Researcher: The target is a bacterial protein of the nuclear transport factor 2 family, possibly a single domain.

Its sequence: MSTISTPAAAIQLYIDGVADGDAAALESAFHPDARMFGALGGQRVDIPIAEMIAMVSAQPANVDGTFKATVRSIEEHGDVASATVDEENFWGSVSFTDVFSLACFDGNWQIVGKIFTHTGGAPPGA

The starting 79-residue minibinder: MSNKEYFQAFIKAFFVIYSQEPPSDEEIKEALENLKEISKSKNYLKLAKFELKRLLERATDPEIREEIKKAAEEVKKRL

What is the site like?

Modeller: It spans a target helix carrying Glu51, Ala54, Met55 and Ala58, strand residues including Leu40, Gln43 and Val45, and loops bearing Gln59, Trp91 and Pro123 to Ala126. The binder's first and third helices face it. All structures and binding outcomes here are computed, not measured.

Researcher: Binder Asn3 hydrogen-bonds to target Ala58 and Gln59, while binder Phe50 rests on target Ala50, Glu51 and Ala54. Where does Asn3Tyr/Phe50Val stand against the start?

Modeller: Far behind in predicted binding, with no reliable pose. Losing either the hydrogen bonds or the aromatic packing could be responsible.

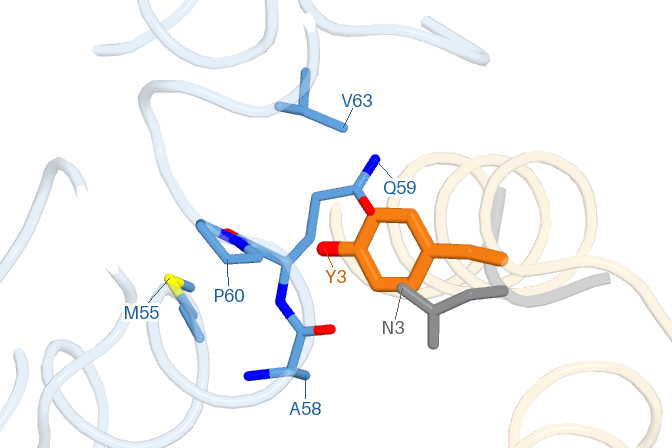
Asn3Tyr overlaid on the earlier pose near target Ala58 and Gln59, with the old side chain gray, the new orange and target residues blue. Dashes in these pictures mark polar contacts in a single prediction; some don't hold up in repeat predictions, and the text doesn't count them.

Researcher: Binder Gln8 touches target Pro124 and Gly125; Phe15, target Leu40, Gln43, Pro123 and Ala126; Leu47, target Ala54 and Met55. Asn43 grazes target Ala58. Is Gln8Glu/Phe15Met/Asn43Arg/Leu47Val an improvement or a regression?

Modeller: Neither; it is predicted on par, so the start stays. Arg43 hydrogen-bonds to target Ala58's backbone, but Met15 and Val47 cover less, and Asn3 and Gln20 lose hydrogen bonds. Gains and losses may cancel.

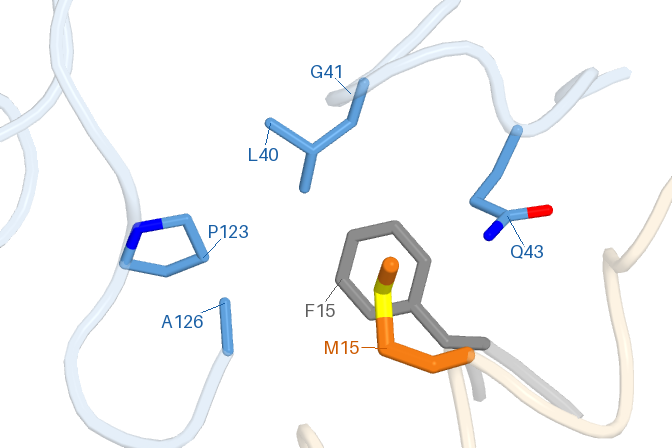
Phe15Met beside target Leu40, Gln43, Pro123 and Ala126.

Researcher: Binder Phe10 lies against target Met55, and Phe50 against the same helix. Is Phe10Tyr/Phe50Arg a weaker or stronger partner?

Modeller: Much weaker, the prediction suggests, and its placement is uncertain. Both swaps add polarity where nonpolar packing may be needed.

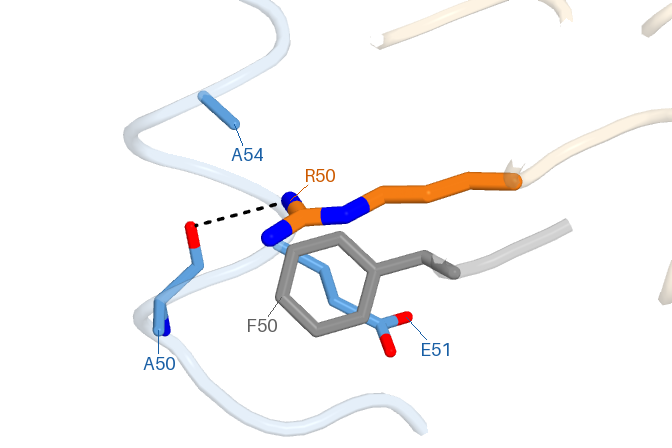
Phe50Arg beside target Ala50, Glu51 and Ala54.

Researcher: Binder Ile11 and Phe15 share target Pro123 and Ala126, Phe14 covers target Val45 and Met55, and Arg54 salt-bridges target Glu51. Would I regret ordering Ile11Leu/Phe14Ile/Phe15Ser/Arg54Lys?

Modeller: Probably; expected binding falls sharply, without a dependable pose. Removing two rings plausibly strips the first helix's hydrophobic face.

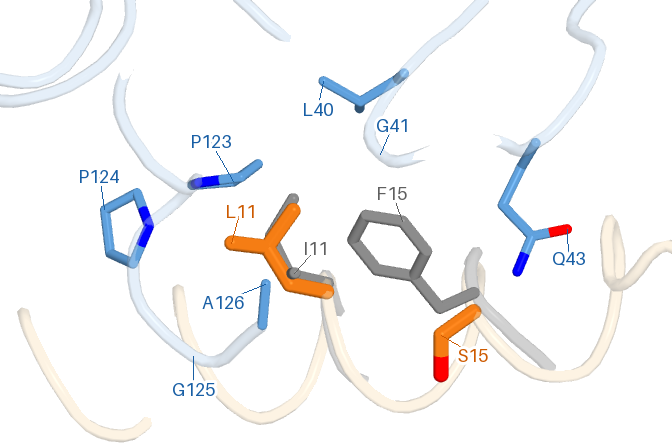
Phe15Ser and Ile11Leu overlaid on the earlier pose near target Leu40, Gln43 and Pro123.

Researcher: Binder Lys4 skims target Gln59, and Arg54 has that salt bridge. How does Lys4Asn/Arg54His compare?

Modeller: It is predicted to bind better and becomes the best design so far. Asn4 hydrogen-bonds to target Gln59, and His54 to target Glu51. These shorter polar groups may fit well enough to outweigh contacts lost by binder Tyr18 and Gln20.

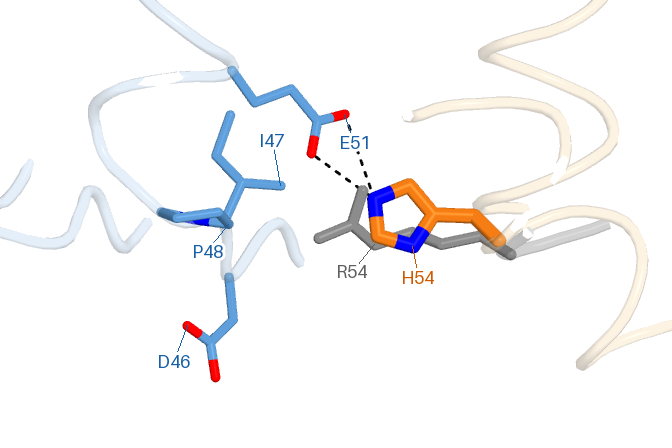
Arg54His near target Ile47 and Glu51.

Researcher: Binder Tyr18 now touches target Gln43, and Phe50 still covers the target helix. Where does Tyr18Phe/Phe50Glu stand?

Modeller: Far behind the best design so far, as modelled. Phe18 reaches target Ile47, but Glu50 hardly meets target Glu51. Lost packing and repulsion between the acids are plausible causes.

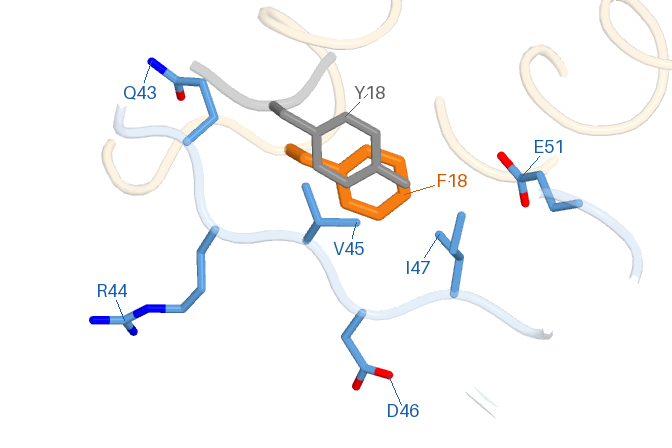
Tyr18Phe near target Gln43, Val45 and Ile47.

Researcher: Binder Ile11 contacts target Pro123, and Phe14 target Val45 and Met55. Is Ile11Leu/Phe14Met a step forward or back?

Modeller: A large predicted step back. Leu11 moves to target Pro124 and Gly125, while Met14 only brushes target Leu40 and Val45. A flexible chain may poorly replace the broad ring.

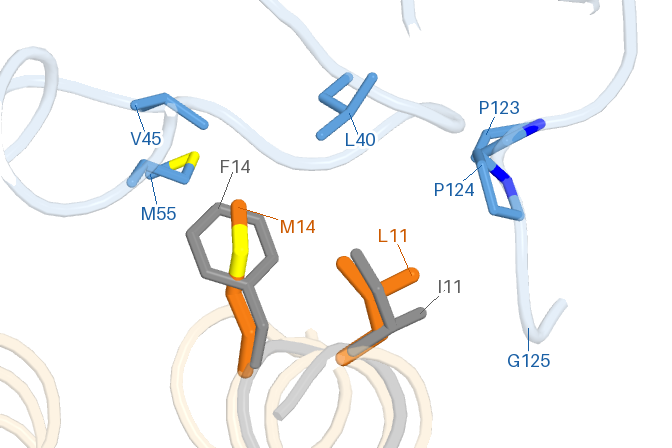
Ile11Leu and Phe14Met near target Val45, Met55 and Pro124.

Researcher: Binder Leu47 sits on target Ala54 and Met55, and His54 bonds to target Glu51. Is Leu47Trp/His54Met weaker or stronger?

Modeller: Far weaker by prediction, with no trustworthy pose. Tryptophan may crowd the target helix, and methionine is unlikely to replace histidine's hydrogen bond.

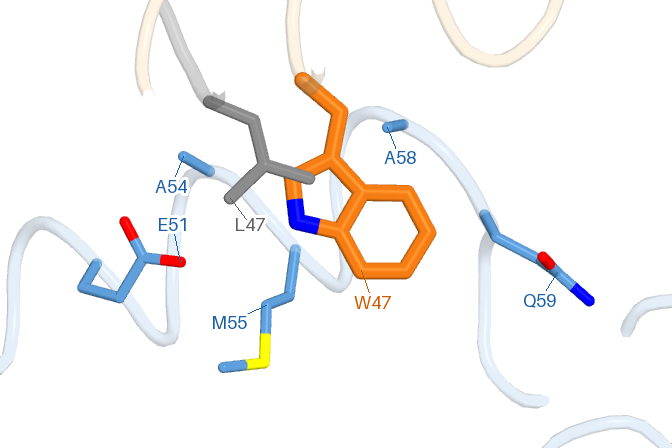
Leu47Trp beside target Ala54, Met55 and Ala58.

Researcher: Binder Asn3 bonds to target Ala58 and Gln59, and His54 to target Glu51. Would I regret Asn3Ser/His54Arg?

Modeller: Probably; computed binding is much worse. The salt bridge returns, but Ser3 holds only target Gln59, and Asn4 loses its bond there. Asn3 may help position its neighbour.

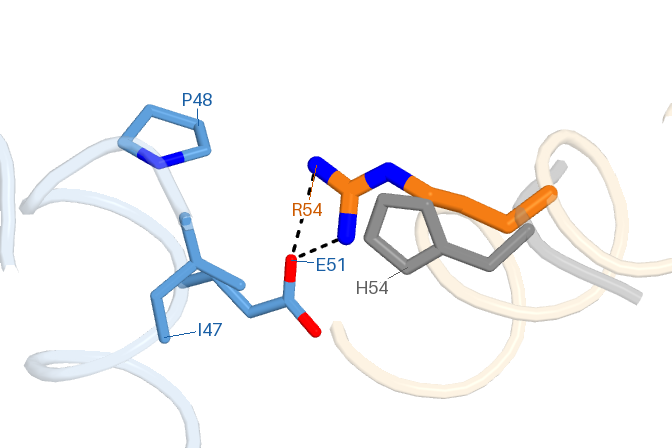
His54Arg near target Ile47, Pro48 and Glu51.

Researcher: Binder Gln8 now rests on target Gly125, and Asn43 scarcely reaches target Ala58. How does Gln8Glu/Asn43Arg compare?

Modeller: Predicted binding improves, and both swaps carry forward. Glu8 touches target Pro124 and Gly125, and Phe14 gains target Leu40. Arg43 hydrogen-bonds to target Ala58's backbone, presumably helped by its longer reach.

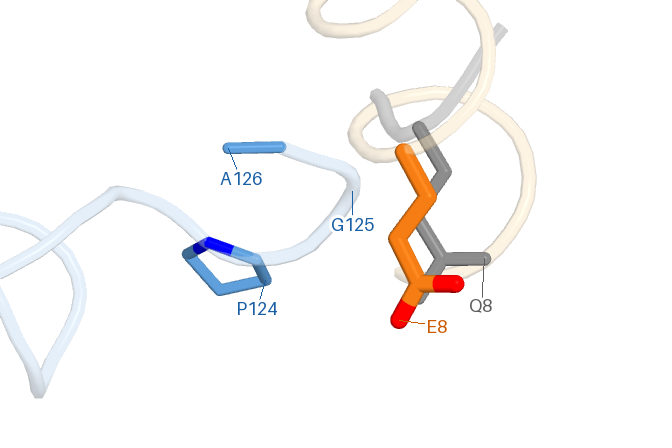
Gln8Glu beside target Pro124, Gly125 and Ala126.

Researcher: Binder Phe50 spans target Ala50, Glu51 and Ala54, and binder Arg58 hydrogen-bonds to target Gln43. Where does Phe50Val/Arg58Ser stand?

Modeller: Far behind in the predictions. Val50 retains only target Glu51, and Ser58 makes no lasting contact. Both seem too short, and new contacts elsewhere do not compensate.

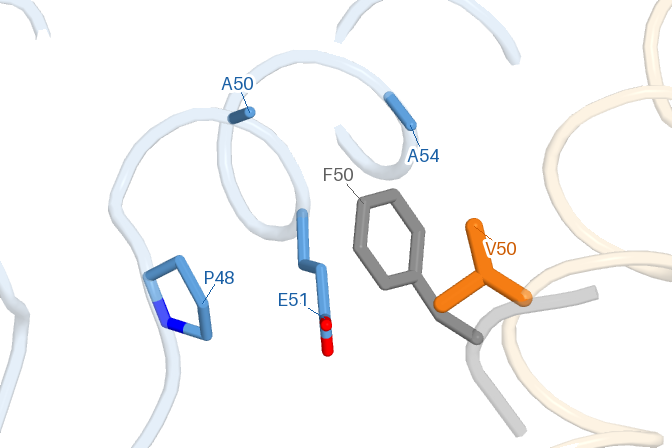
Phe50Val beside target Ala50, Glu51 and Ala54.

Researcher: Binder Glu8 lies along target Pro124 and Gly125, and Tyr44 against target Ala58. Is Glu8Trp/Tyr44Phe an improvement or a regression?

Modeller: A large computed regression, with no convincing pose. Tryptophan may be too bulky beside the target's tail, though the missing hydroxyl could also matter.

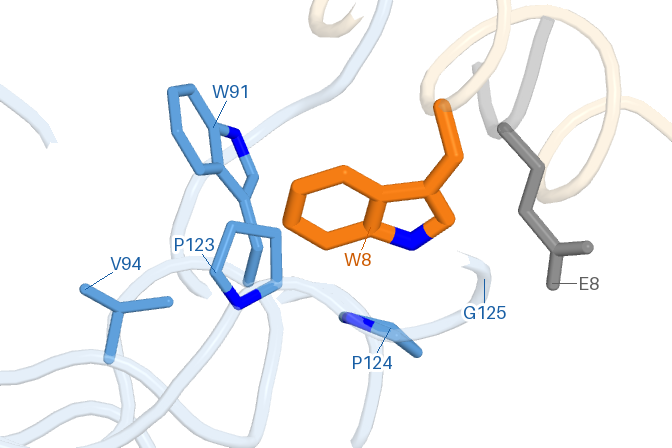
Glu8Trp near target Trp91, Pro124 and Gly125.

Researcher: Binder Phe10 and Leu47 share target Met55, Phe15 touches target Leu40, Pro123 and Ala126, and Tyr44 meets target Ala58. Is Phe10Trp/Phe15Met/Tyr44Trp/Leu47Val weaker or stronger?

Modeller: Stronger, as modelled; this mutant becomes the best design so far. Trp10 adds target Trp91, and Trp44 adds target Gln59. Met15 contacts target Gln43 and hydrogen-bonds to it through its own backbone, Val47 keeps target Ala54, and Tyr18 bonds backbone to backbone with target Arg44. Met15 and Val47 appeared in the neutral mutant, so the larger rings may drive the gain, but no swap is isolated.

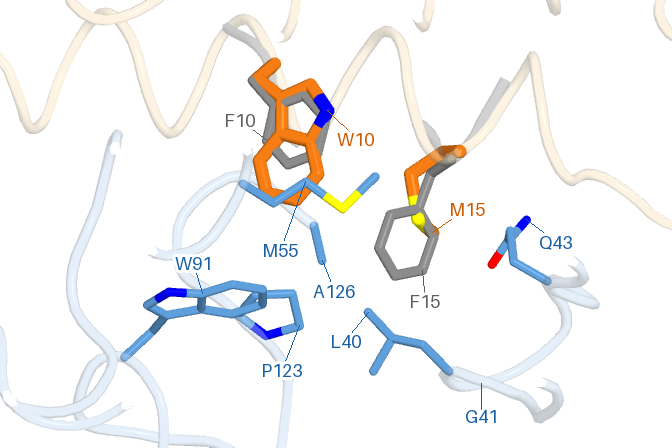
Phe15Met and Phe10Trp near target Gln43, Met55 and Trp91.

Researcher: Binder Asn3 retains its bonds, Lys12 grazes target Gly125, loop residue Gln20 engages target Gly42 and Arg44, and Phe50 covers target Glu51 and Ala54. Would I regret Asn3Phe/Lys12Thr/Gln20Trp/Phe50Lys?

Modeller: Probably; predicted binding drops steeply. The pose shifts, Thr12 stays peripheral, Trp20 makes a backbone bond with target Arg44, and Lys50 salt-bridges target Glu51. These apparently cannot offset losing the Phe50 ring and the hydrogen bonds from binder positions 3 and 4.

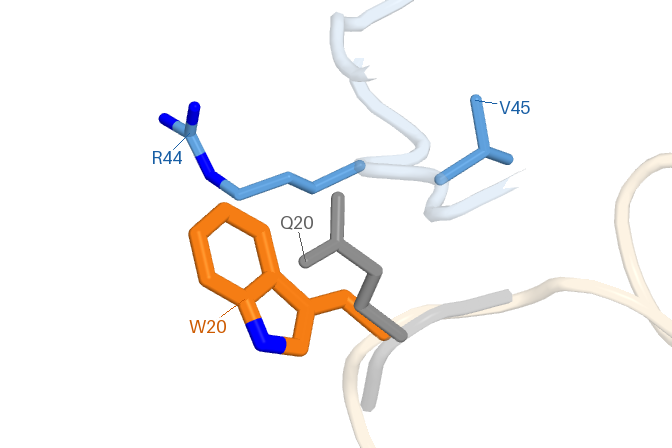
Gln20Trp near target Arg44 and Val45, with the old binder overlaid on the new pose.

Researcher: Binder Glu8 touches the target's tail, and Arg43 bonds to target Ala58's backbone. How does Glu8Leu/Arg43Tyr compare?

Modeller: It is expected to bind far worse, and cannot be placed reliably. Tyrosine may miss arginine's bond, and position 8 may prefer a polar residue.

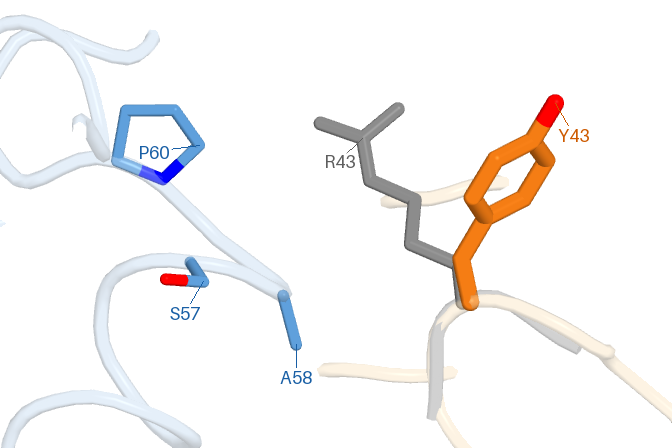
Arg43Tyr overlaid on the earlier pose near target Ser57, Ala58 and Pro60.

Researcher: Binder Asn4 bonds to target Gln59, and Glu8 meets target Pro124 and Gly125. Where does Asn4Ser/Glu8Gln stand?

Modeller: Far behind, by prediction. The binder shifts, Ser4 has no stable contact, and Gln8 merely skims the tail. Earlier designs tolerated Gln8, so serine's shorter reach is the likelier cause.

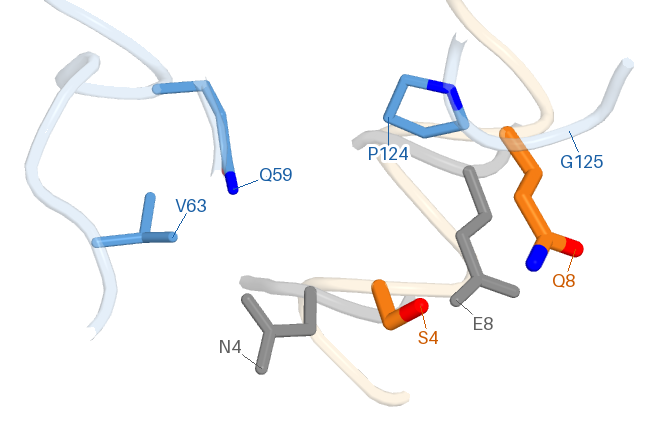
Glu8Gln and Asn4Ser near target Gln59, Pro124 and Gly125.

Researcher: Binder Phe7 nestles among target Gln59, Trp91, Pro123 and Pro124. Phe14 and Met15 contact the target's strands, and Phe50 its helix. Is Phe7Trp/Phe14Arg/Met15Gln/Phe50Leu an improvement or a regression?

Modeller: A large predicted regression, leaving no credible pose to explain it. Putting a charge against target Leu40 and Val45 is one possible cause.

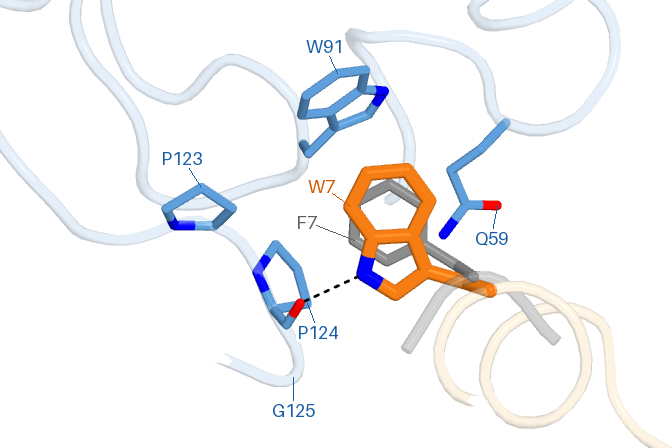
Phe7Trp among target Gln59, Trp91, Pro123 and Pro124.

Researcher: Which design is best overall?

Modeller: The one carrying Lys4Asn/Gln8Glu/Phe10Trp/Phe15Met/Asn43Arg/Tyr44Trp/Leu47Val/Arg54His. It is predicted to bind far better than the start, with a confidently modelled interface.

Its sequence: MSNNEYFEAWIKAFMVIYSQEPPSDEEIKEALENLKEISKSKRWLKVAKFELKHLLERATDPEIREEIKKAAEEVKKRL

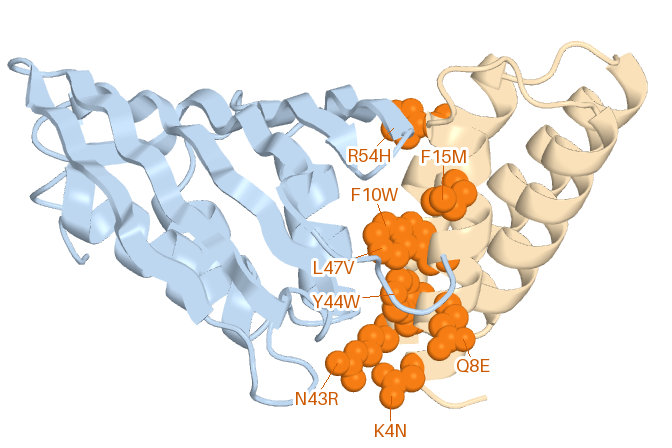
The final complex, with the target pale blue, the binder pale orange and side chains changed from the start as orange spheres.

Researcher: What does this target want from a binder?

Modeller: The predictions favor a hydrophobic face edged with hydrogen bonds. On the binder's first helix, aromatic Phe7 and Trp10 meet target Trp91, Ile11 meets the tail, and Phe14, Met15 and Tyr18 cover the strands. On its third, Trp44, compact Val47 and Phe50 follow the target helix. Around these, Asn3, Asn4 and Arg43 bond to target Ala58 or Gln59, His54 bonds to target Glu51, and polar Glu8 borders the tail.

They disfavor replacing binder Asn3, Phe14 or Phe50, shortening Asn4, or placing large hydrophobes at position 8 or tryptophan at 47. Because the swaps always came in groups, each individual preference remains an inference.